# Nanobody variants against an NADH:ubiquinone oxidoreductase 30kDa subunit domain

The target is the NADH:ubiquinone oxidoreductase 30kDa subunit domain-containing protein from unclassified Theionarchaea.

Target sequence, possibly one domain of the protein: MKAEELIEQVKALLGKNLLTYSVGRRNRVFIKVKNGYHLQVVTFFHQLEGHLSVISSVDLGEELELVYHFEISPLQVGLKTSAPKTSPRIETISDIYPSAAWYEREAMEMMGFNIVNHPDPRHLFLPDEYTECPLRRY

Starting nanobody, numbered sequentially rather than by an antibody scheme: EVQLVESGGGVVQPGGSLRLSCAASGFTISEDFMAWYRQAAGIERELIASIRPDGLTMYVDSVKGRFTISRDNSENTMYLQMNSLRAEDTGLYYCARIELRYPIKLYWGQGTLVTVSS

Modelled complex:
């Protein structure tokens, strides 16, 4: 599958809720979708037998952003969605990719995301009582 | 031939409820992804709820907790229970069959109109 074809498929699914996209060097794709619409895209990627490699998080200033890194051979796809830093709610993808739960706990603990419906929101690294998010810029 | 026929739309006051139905023929609804899309005036259709073949349901934030997608495989029919309706829920509601494989194919019903007004 080519990058442009993947983007057209996501457009067919989401319409205007596909917010931005970019095609980098051969096989590199980034796709940003409106918060809440990432679940349908993750489901589509799962149907393409995509592999979730890692979830990273970004502090954009006024928003926090998750980047879901997928391998959908031969593509390397970064699926992005964001939420306001003051209410950083993003729905879990762990019902689709159980391995995501660990990455999502890291995001909750270190950046302060509220991963909605997460199966096990306990801290991985910090004491449960610790409420500051050491990787977030305040 | 694939056919999807929506029903159950109508006029309702804010806070009210409606139940939409989608009668399917030409395929088995439990074998594909099924979804509800909504189209407000002047806007592209937007996905609002879906159900996977295994029964897992997904909702966008604007309807979560208020809308429930379900299906009755014996009747080959999908439903959307809409509660706590708001003016912003006004629009045409489309049932969709989604063949989620490359290339994605979407099959649409004719739509049923929901109007939320006081």
């Amino acid at each position: 599958m080519k990058a442009e074809e993947l983007i057209e498929q996501v457009k067919a699914l989401l319409g205007k809720n596909l917010l931005t996209y970019s095609v980098g060097r051969r096989n590199r794709v980034f796709i940003k979708v409106k918060n809440g619409y990432h679940l349908q895209v993750v489901t589509f990627f799962h149907q393409l037998e995509g592999h979730l490699s890692v979830i990273s998080s970004v502090d954009l200033g006024e928003e926090l952003e998750l980047v879901y890194h997928f391998e959908i051979s031969p593509l390397q796809v970064g699926l992005k969605t964001s939420a306001p830093k003051t209410s950083p709610r993003i729905e879990t993808i762990s019902d689709i990719y159980p391995s995501a739960a660990w990455y999502e706990r890291e995001a909750m603990e270190m950046m302060g995301f509220n991963i909605v419906n997460h199966p096990d929101p306990r801290h991985l690294f910090l004491p449960d009582e610790y409420t500051e998010c050491p990787l977030r810029r305040y | 031939e694939v056919q999807l026929v929506e029903s159950g739309g109508g006029v309702v006051q804010p806070g009210g409820s409606l139940r939409l139905s989608c009668a399917a023929s030409g395929f088995t609804i439990s074998e594909d992804f099924m979804a509800w899309y909504r189209q407000a005036a002047g806007i592209e259709r937007e996905l609002i709820a879906s159900i996977r073949p295994d029964g897992l349901t997904m909702y966008v934030d604007s309807v979560k907790g208020r809308f429930t997608i379900s299906r009755d495989n014996s009747e080959n029919t999908m439903y959307l229970q809409m509660n706590s309706l708001r003016a912003e829920d006004t629009g045409l509601y489309y049932c969709a069959r989604i063949e989620l494989r490359y290339p994605i194919k979407l099959y649409w019903g004719q739509g049923t109109l929901v109007t939320v007004s006081s």

Every structure and outcome here comes from computational prediction, with nothing measured in a laboratory.

## 1. F33W

With F33W in the binder's CDR1, predicted binding is weaker than for the starting design, which remains the reference. F33 lies against target T43 and Q47, whereas the tryptophan variant cannot be placed reliably on the target. The larger ring system may be harder to accommodate beside this helix.

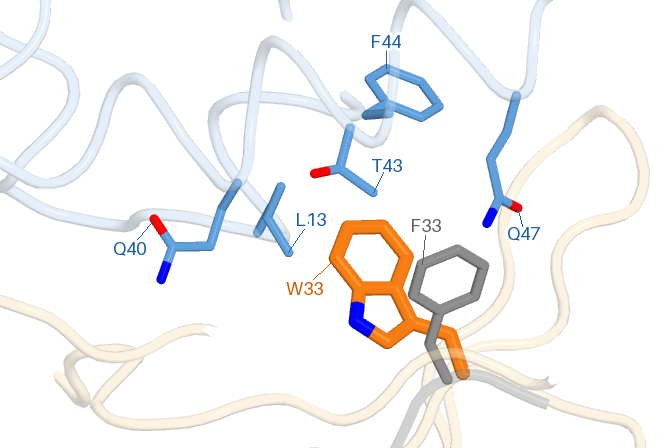
F33W near target L13, Q40, T43, F44 and Q47, with the old side chain in gray, the new one in orange and target residues in blue. Throughout, dashed lines are the polar contacts of just the one model drawn; the text counts only contacts that most of the models share.

## 2. F33L

The F33L variant is predicted to bind far worse than the reference. It has no dependable pose, so the fate of the contacts with target T43 and Q47 is unknown. Leucine is hydrophobic but lacks a flat ring, and since it fares worse than tryptophan, an aromatic face probably matters here.

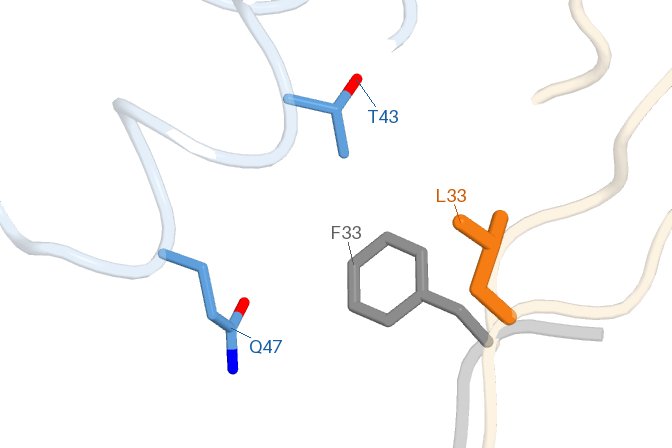
F33L beside target T43 and Q47.

## 3. P103S

Computed binding goes down sharply with P103S in CDR3. P103 only grazes target Q9, yet the serine variant has no well-defined binding mode. So slight a contact hardly explains the loss. Proline restricts the backbone, and it may hold its binder neighbors Y102 and I104 in position against the target.

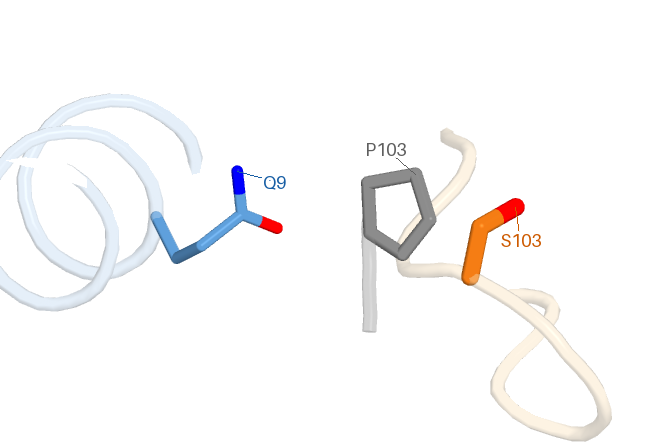
P103S overlaid on the reference pose, next to target Q9.

## 4. P103L/L106A

The modelled interface deteriorates greatly with P103L/L106A, both in CDR3. In the reference, P103 brushes target Q9 and L106 rests on target A12; the variant's placement is too uncertain to compare. Loosening the loop and shrinking a hydrophobic side chain could each be costly, and this pair does not separate them.

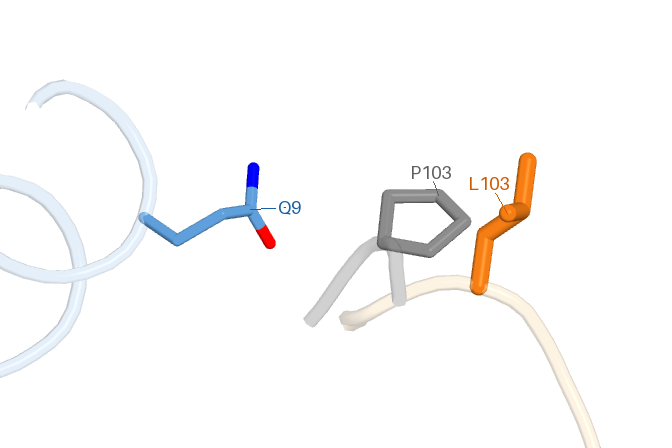
P103L superimposed on the reference pose, with target Q9.

## 5. L106F

Predicted affinity is higher with L106F, and this variant becomes the reference. Where leucine touches target A12, phenylalanine reaches both A12 and L13. Binder L100 also gains contact with target L13 while giving up Q47. The larger ring plausibly covers more of this nonpolar stretch of helix.

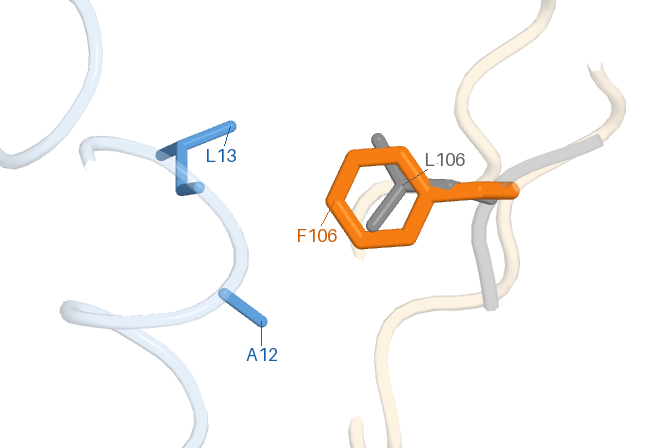
L106F alongside target A12 and L13.

## 6. F106T

F106T makes predicted binding much weaker, so F106 stays. The ring that covers target A12 and L13 gives way to a short, partly polar side chain, and no reliable complex emerges. Phenylalanine ranking above both leucine and threonine suggests that this position benefits from hydrophobic bulk.

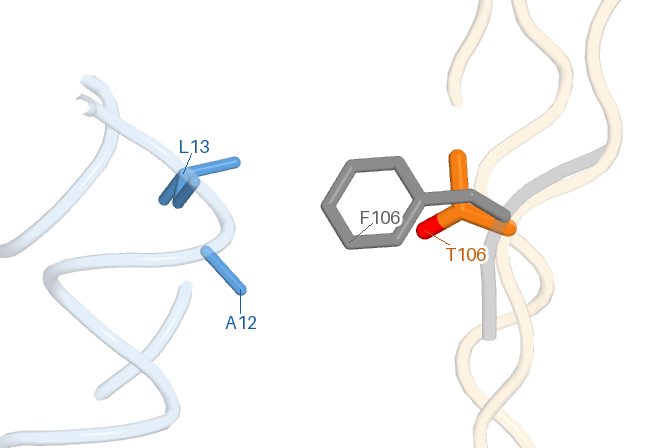
F106T laid onto the reference pose, beside target A12 and L13.

## 7. F33W/P103A

Combining F33W and P103A lowers predicted affinity substantially. The reference has F33 against target T43 and Q47 and P103 at the edge of target Q9, but the variant gives no trustworthy contacts. Both positions have already proved sensitive, so this variant alone cannot apportion the loss.

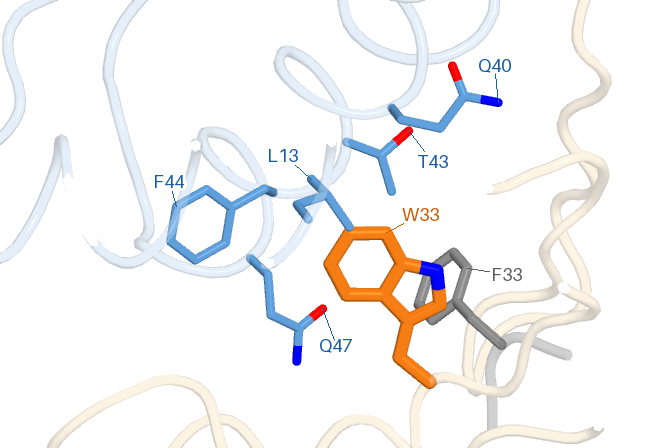
F33W among target L13, Q40, T43, F44 and Q47.

## 8. R52K/P103S

With R52K/P103S, the nanobody is predicted to bind far worse. R52 in CDR2 only skims target D95 and I96, as P103 does target Q9, and the variant's position on the target is unresolved. Lysine keeps the positive charge, and P103S is already very damaging alone in variant 3, so little can be concluded about R52K.

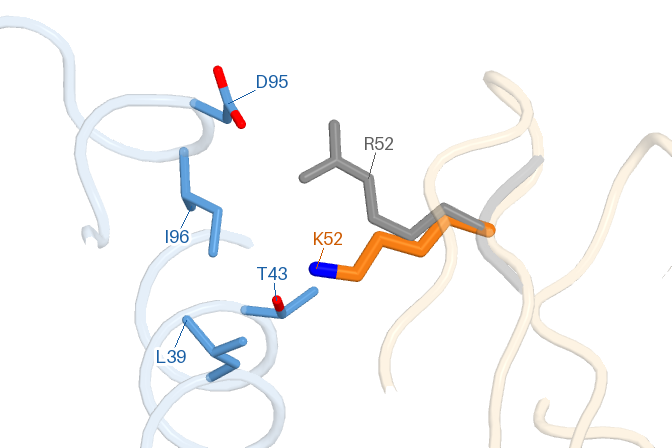
R52K overlaid on the reference pose, near target L39, T43, D95 and I96.

## 9. R101M/P103E

Computed binding goes down steeply with R101M/P103E. These CDR3 positions make only marginal contact in the reference, R101 with target F44 and P103 with target Q9, and the variant has no convincing pose. The loop's more negative charge may contribute. Still, every variant lacking P103 has suffered a large loss, consistent with a role for proline in shaping the loop.

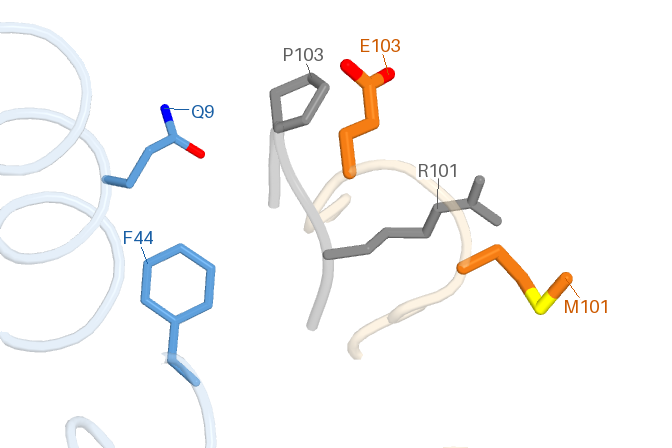
R101M/P103E superimposed on the reference pose, with target Q9 and F44.

## 10. I104L

Predicted affinity is much lower with I104L in CDR3. Leucine keeps the backbone hydrogen bond to target Q9 and still lies against Q9 and F44, so its own contacts do not explain the drop. Elsewhere, binder L100 loses target L13 and F44 and picks up Q47, while binder R52 gains target T43. Isoleucine branches nearer the backbone than leucine, which may favor a loop shape that seats L100 on the hydrophobic surface.

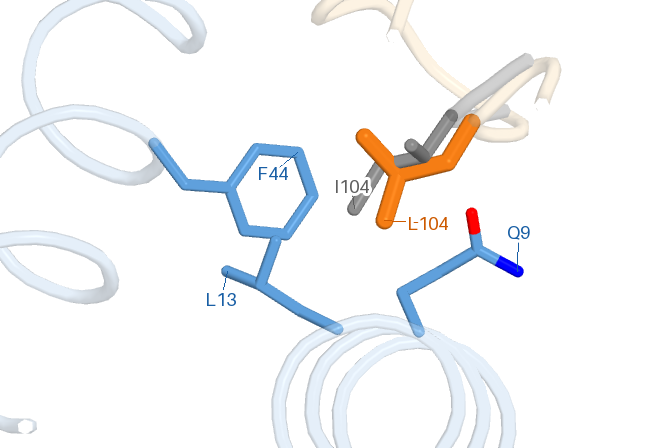
I104L with target Q9, L13 and F44.

## 11. F33W

Made alone on the reference carrying F106, F33W again weakens predicted binding. This time the contacts can be read: W33 keeps target T43, loses Q47 and adds L13, Q40 and F44. Binder L47, M58 and L100 gain target L13, T43 and Q47, respectively. However, binder L100 and F106 both lose target L13, and L47 loses its backbone hydrogen bond to target Y37.

Tryptophan seems to win contacts at its neighbors' expense. The loss is milder than in variant 7, which points to an added cost from P103A there.

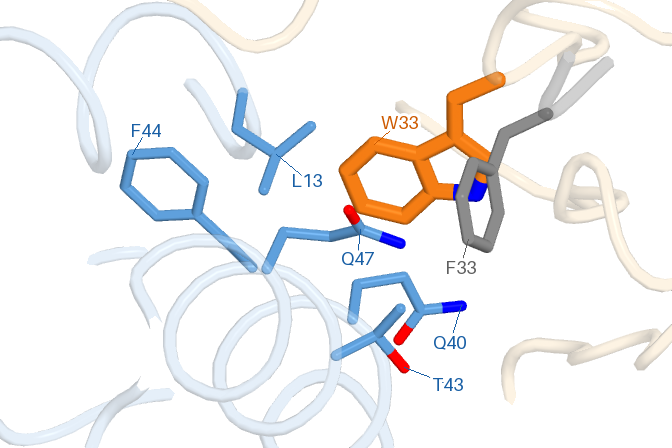
F33W surrounded by target L13, Q40, T43, F44 and Q47.

## 12. L100T/Y102F

The modelled interface deteriorates severely with L100T/Y102F. In the reference, L100 sits on target L13 and F44, while Y102 lies along target M1, E5 and Q9 and hydrogen-bonds to E5. The variant cannot be positioned with confidence. Threonine offers less nonpolar surface and phenylalanine lacks tyrosine's hydrogen-bonding hydroxyl, so either or both could be responsible.

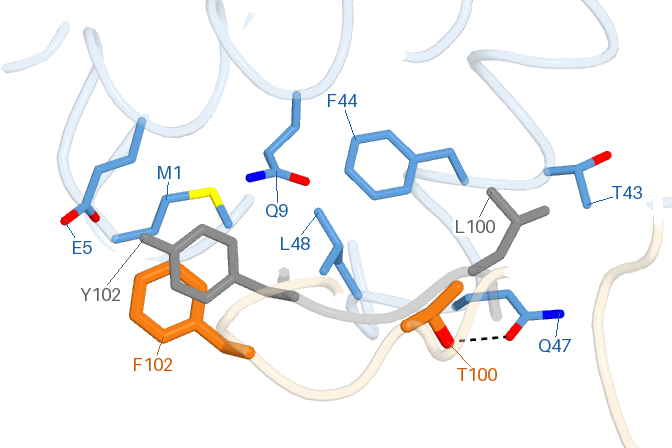
L100T/Y102F with target M1, E5, Q9, T43, F44, Q47 and L48.

## 13. R52L

Predicted binding is essentially unchanged by R52L, and the reference keeps arginine. Leucine exchanges glancing contact with target D95 and I96 for packing against T43. Meanwhile, binder F33 loses target Q47, and binder L100 trades target L13 for Q47. These shifts may offset one another, and a positive charge at position 52 appears dispensable.

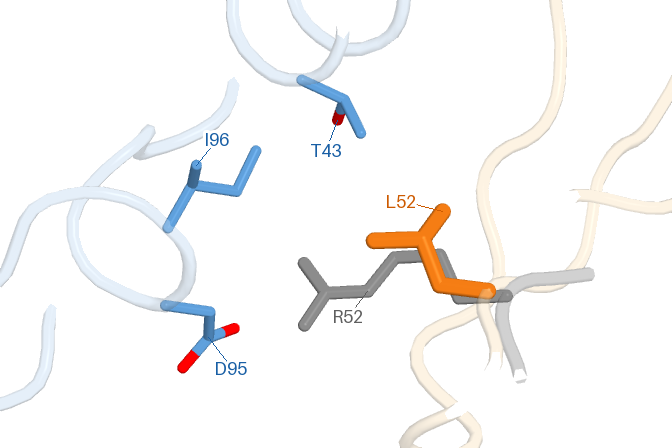
R52L near target T43, D95 and I96.

## 14. S50H

The CDR2 variant S50H is predicted to bind much worse. Serine makes only light contact with target Q40, and with histidine no reliable arrangement is found. A light contact need not mean spare room: the imidazole ring may simply be too large for this spot.

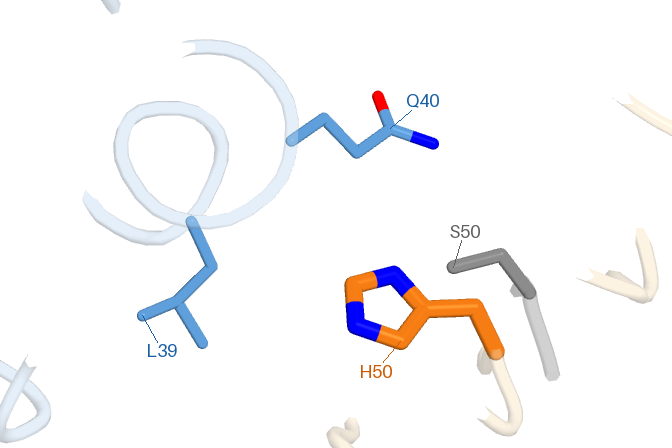
S50H beside target L39 and Q40.

## 15. L56G/Y59W

Computed binding goes up with L56G/Y59W in CDR2, and both substitutions join the reference. L56 just reaches target D95, whereas glycine has no persistent target contact, and neither does tyrosine or tryptophan at position 59. Elsewhere, binder L100 adds target Q47 and binder I43 loses target K16. These contacts do not clearly explain the gain, and neither substitution can be credited alone.

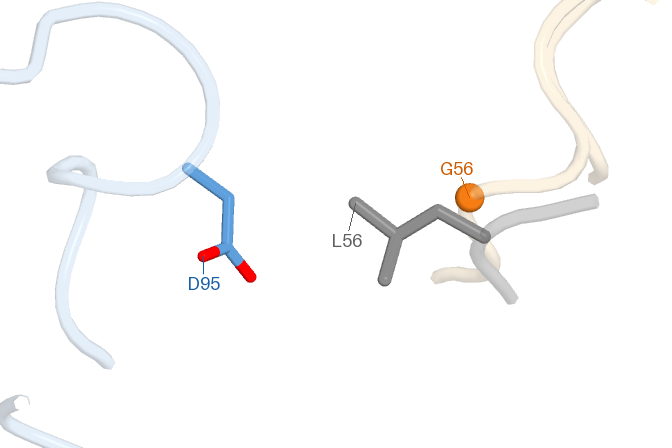
L56G next to target D95.

## 16. Y102P/I104L

Y102P/I104L leaves predicted binding far weaker. P102 keeps target M1 and reaches L48, but loses tyrosine's contacts with E5 and Q9, including the hydrogen bond to E5. L104 retains target F44 and the backbone hydrogen bond to Q9, but no longer packs against Q9 or L13. Binder L100 also loses target L13, while R52 gains target T43. CDR3 appears less well seated, though I104L is so costly alone that proline's share is unclear.

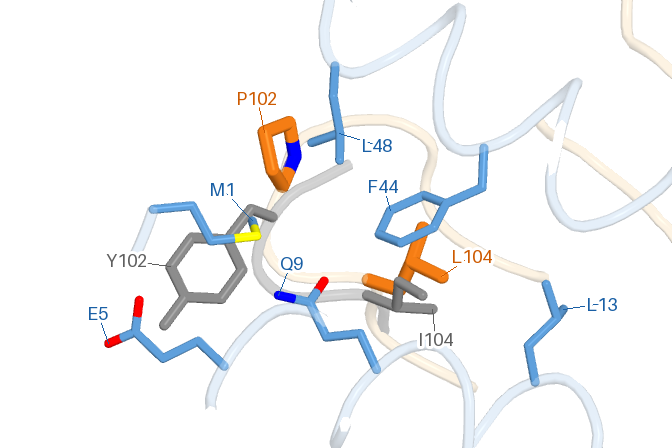
Y102P/I104L with target M1, E5, Q9, L13, F44 and L48.

## 17. L100V

Predicted affinity is far lower with L100V. Leucine spans target L13, T43, F44 and Q47, of which valine retains only F44. Binder E44 also loses its hydrogen bond to the backbone of target K16. Valine is hydrophobic but shorter, so it probably lacks the reach to bridge the two target helices, as may threonine in variant 12.

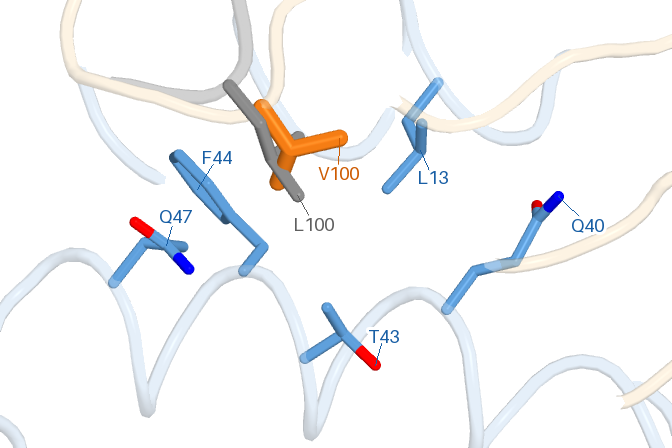
L100V among target L13, Q40, T43, F44 and Q47.

## 18. D32S

The modelled interface improves with D32S in CDR1, making this variant the reference. Neither aspartate nor serine touches the target consistently, and the only contact gained is between binder R52 and target T43. Removing a negative charge might let that arginine reposition, but the contacts do not establish a cause.

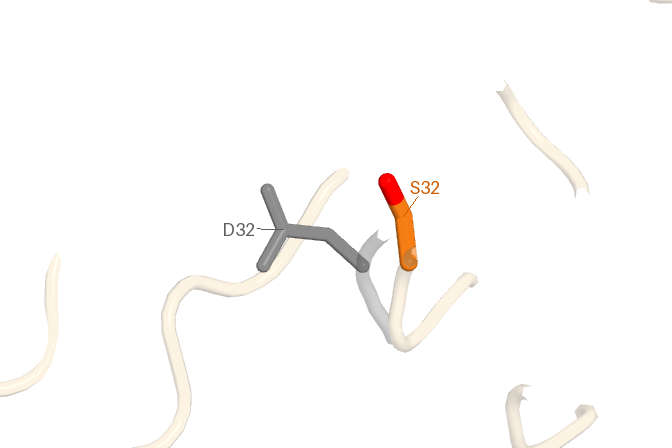
D32S, with no target residue close enough to be drawn.

## The best design and what the target favors

Variant 18 is the best overall. It carries D32S/L56G/Y59W/L106F, has a confidently modelled interface, and is predicted to bind far better than the starting design.

Final sequence: EVQLVESGGGVVQPGGSLRLSCAASGFTISESFMAWYRQAAGIERELIASIRPDGGTMWVDSVKGRFTISRDNSENTMYLQMNSLRAEDTGLYYCARIELRYPIKFYWGQGTLVTVSS

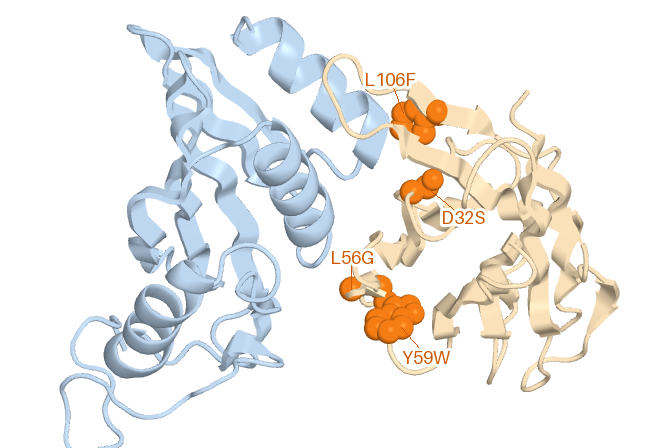
The whole final complex, with the target in pale blue, the binder in pale orange and side chains that differ from the start as orange spheres.

The predictions favor a binder whose CDR3 covers the hydrophobic surface formed by target A12, L13 and F44. They prefer the reach of leucine at binder position 100, the shape of isoleucine at 104 and a large nonpolar ring at 106. Binder Y102 and the backbone of I104 add hydrogen bonds to target E5 and Q9, with P103 probably bracing the loop between them.

Outside CDR3, they favor phenylalanine at 33, against target T43 and Q47, and a small serine at 50, which hydrogen-bonds to target Q40 in the final model. The framework contributes too, although no variant tests it. Binder Y37 and E44 hydrogen-bond to the backbones of target L13 and K16, binder L47 and V60 meet target Y37, and binder K64 forms a salt bridge with target E91 despite the nearby positive charge of target R89.

Binder positions 32, 52, 56 and 59 appear to leave room for change. The predictions argue against replacing P103, shortening the side chains at 100 or 106, enlarging the one at 50, or exchanging F33 for leucine or tryptophan. They also caution against treating similar side chains as interchangeable, since even I104L carries a large predicted cost.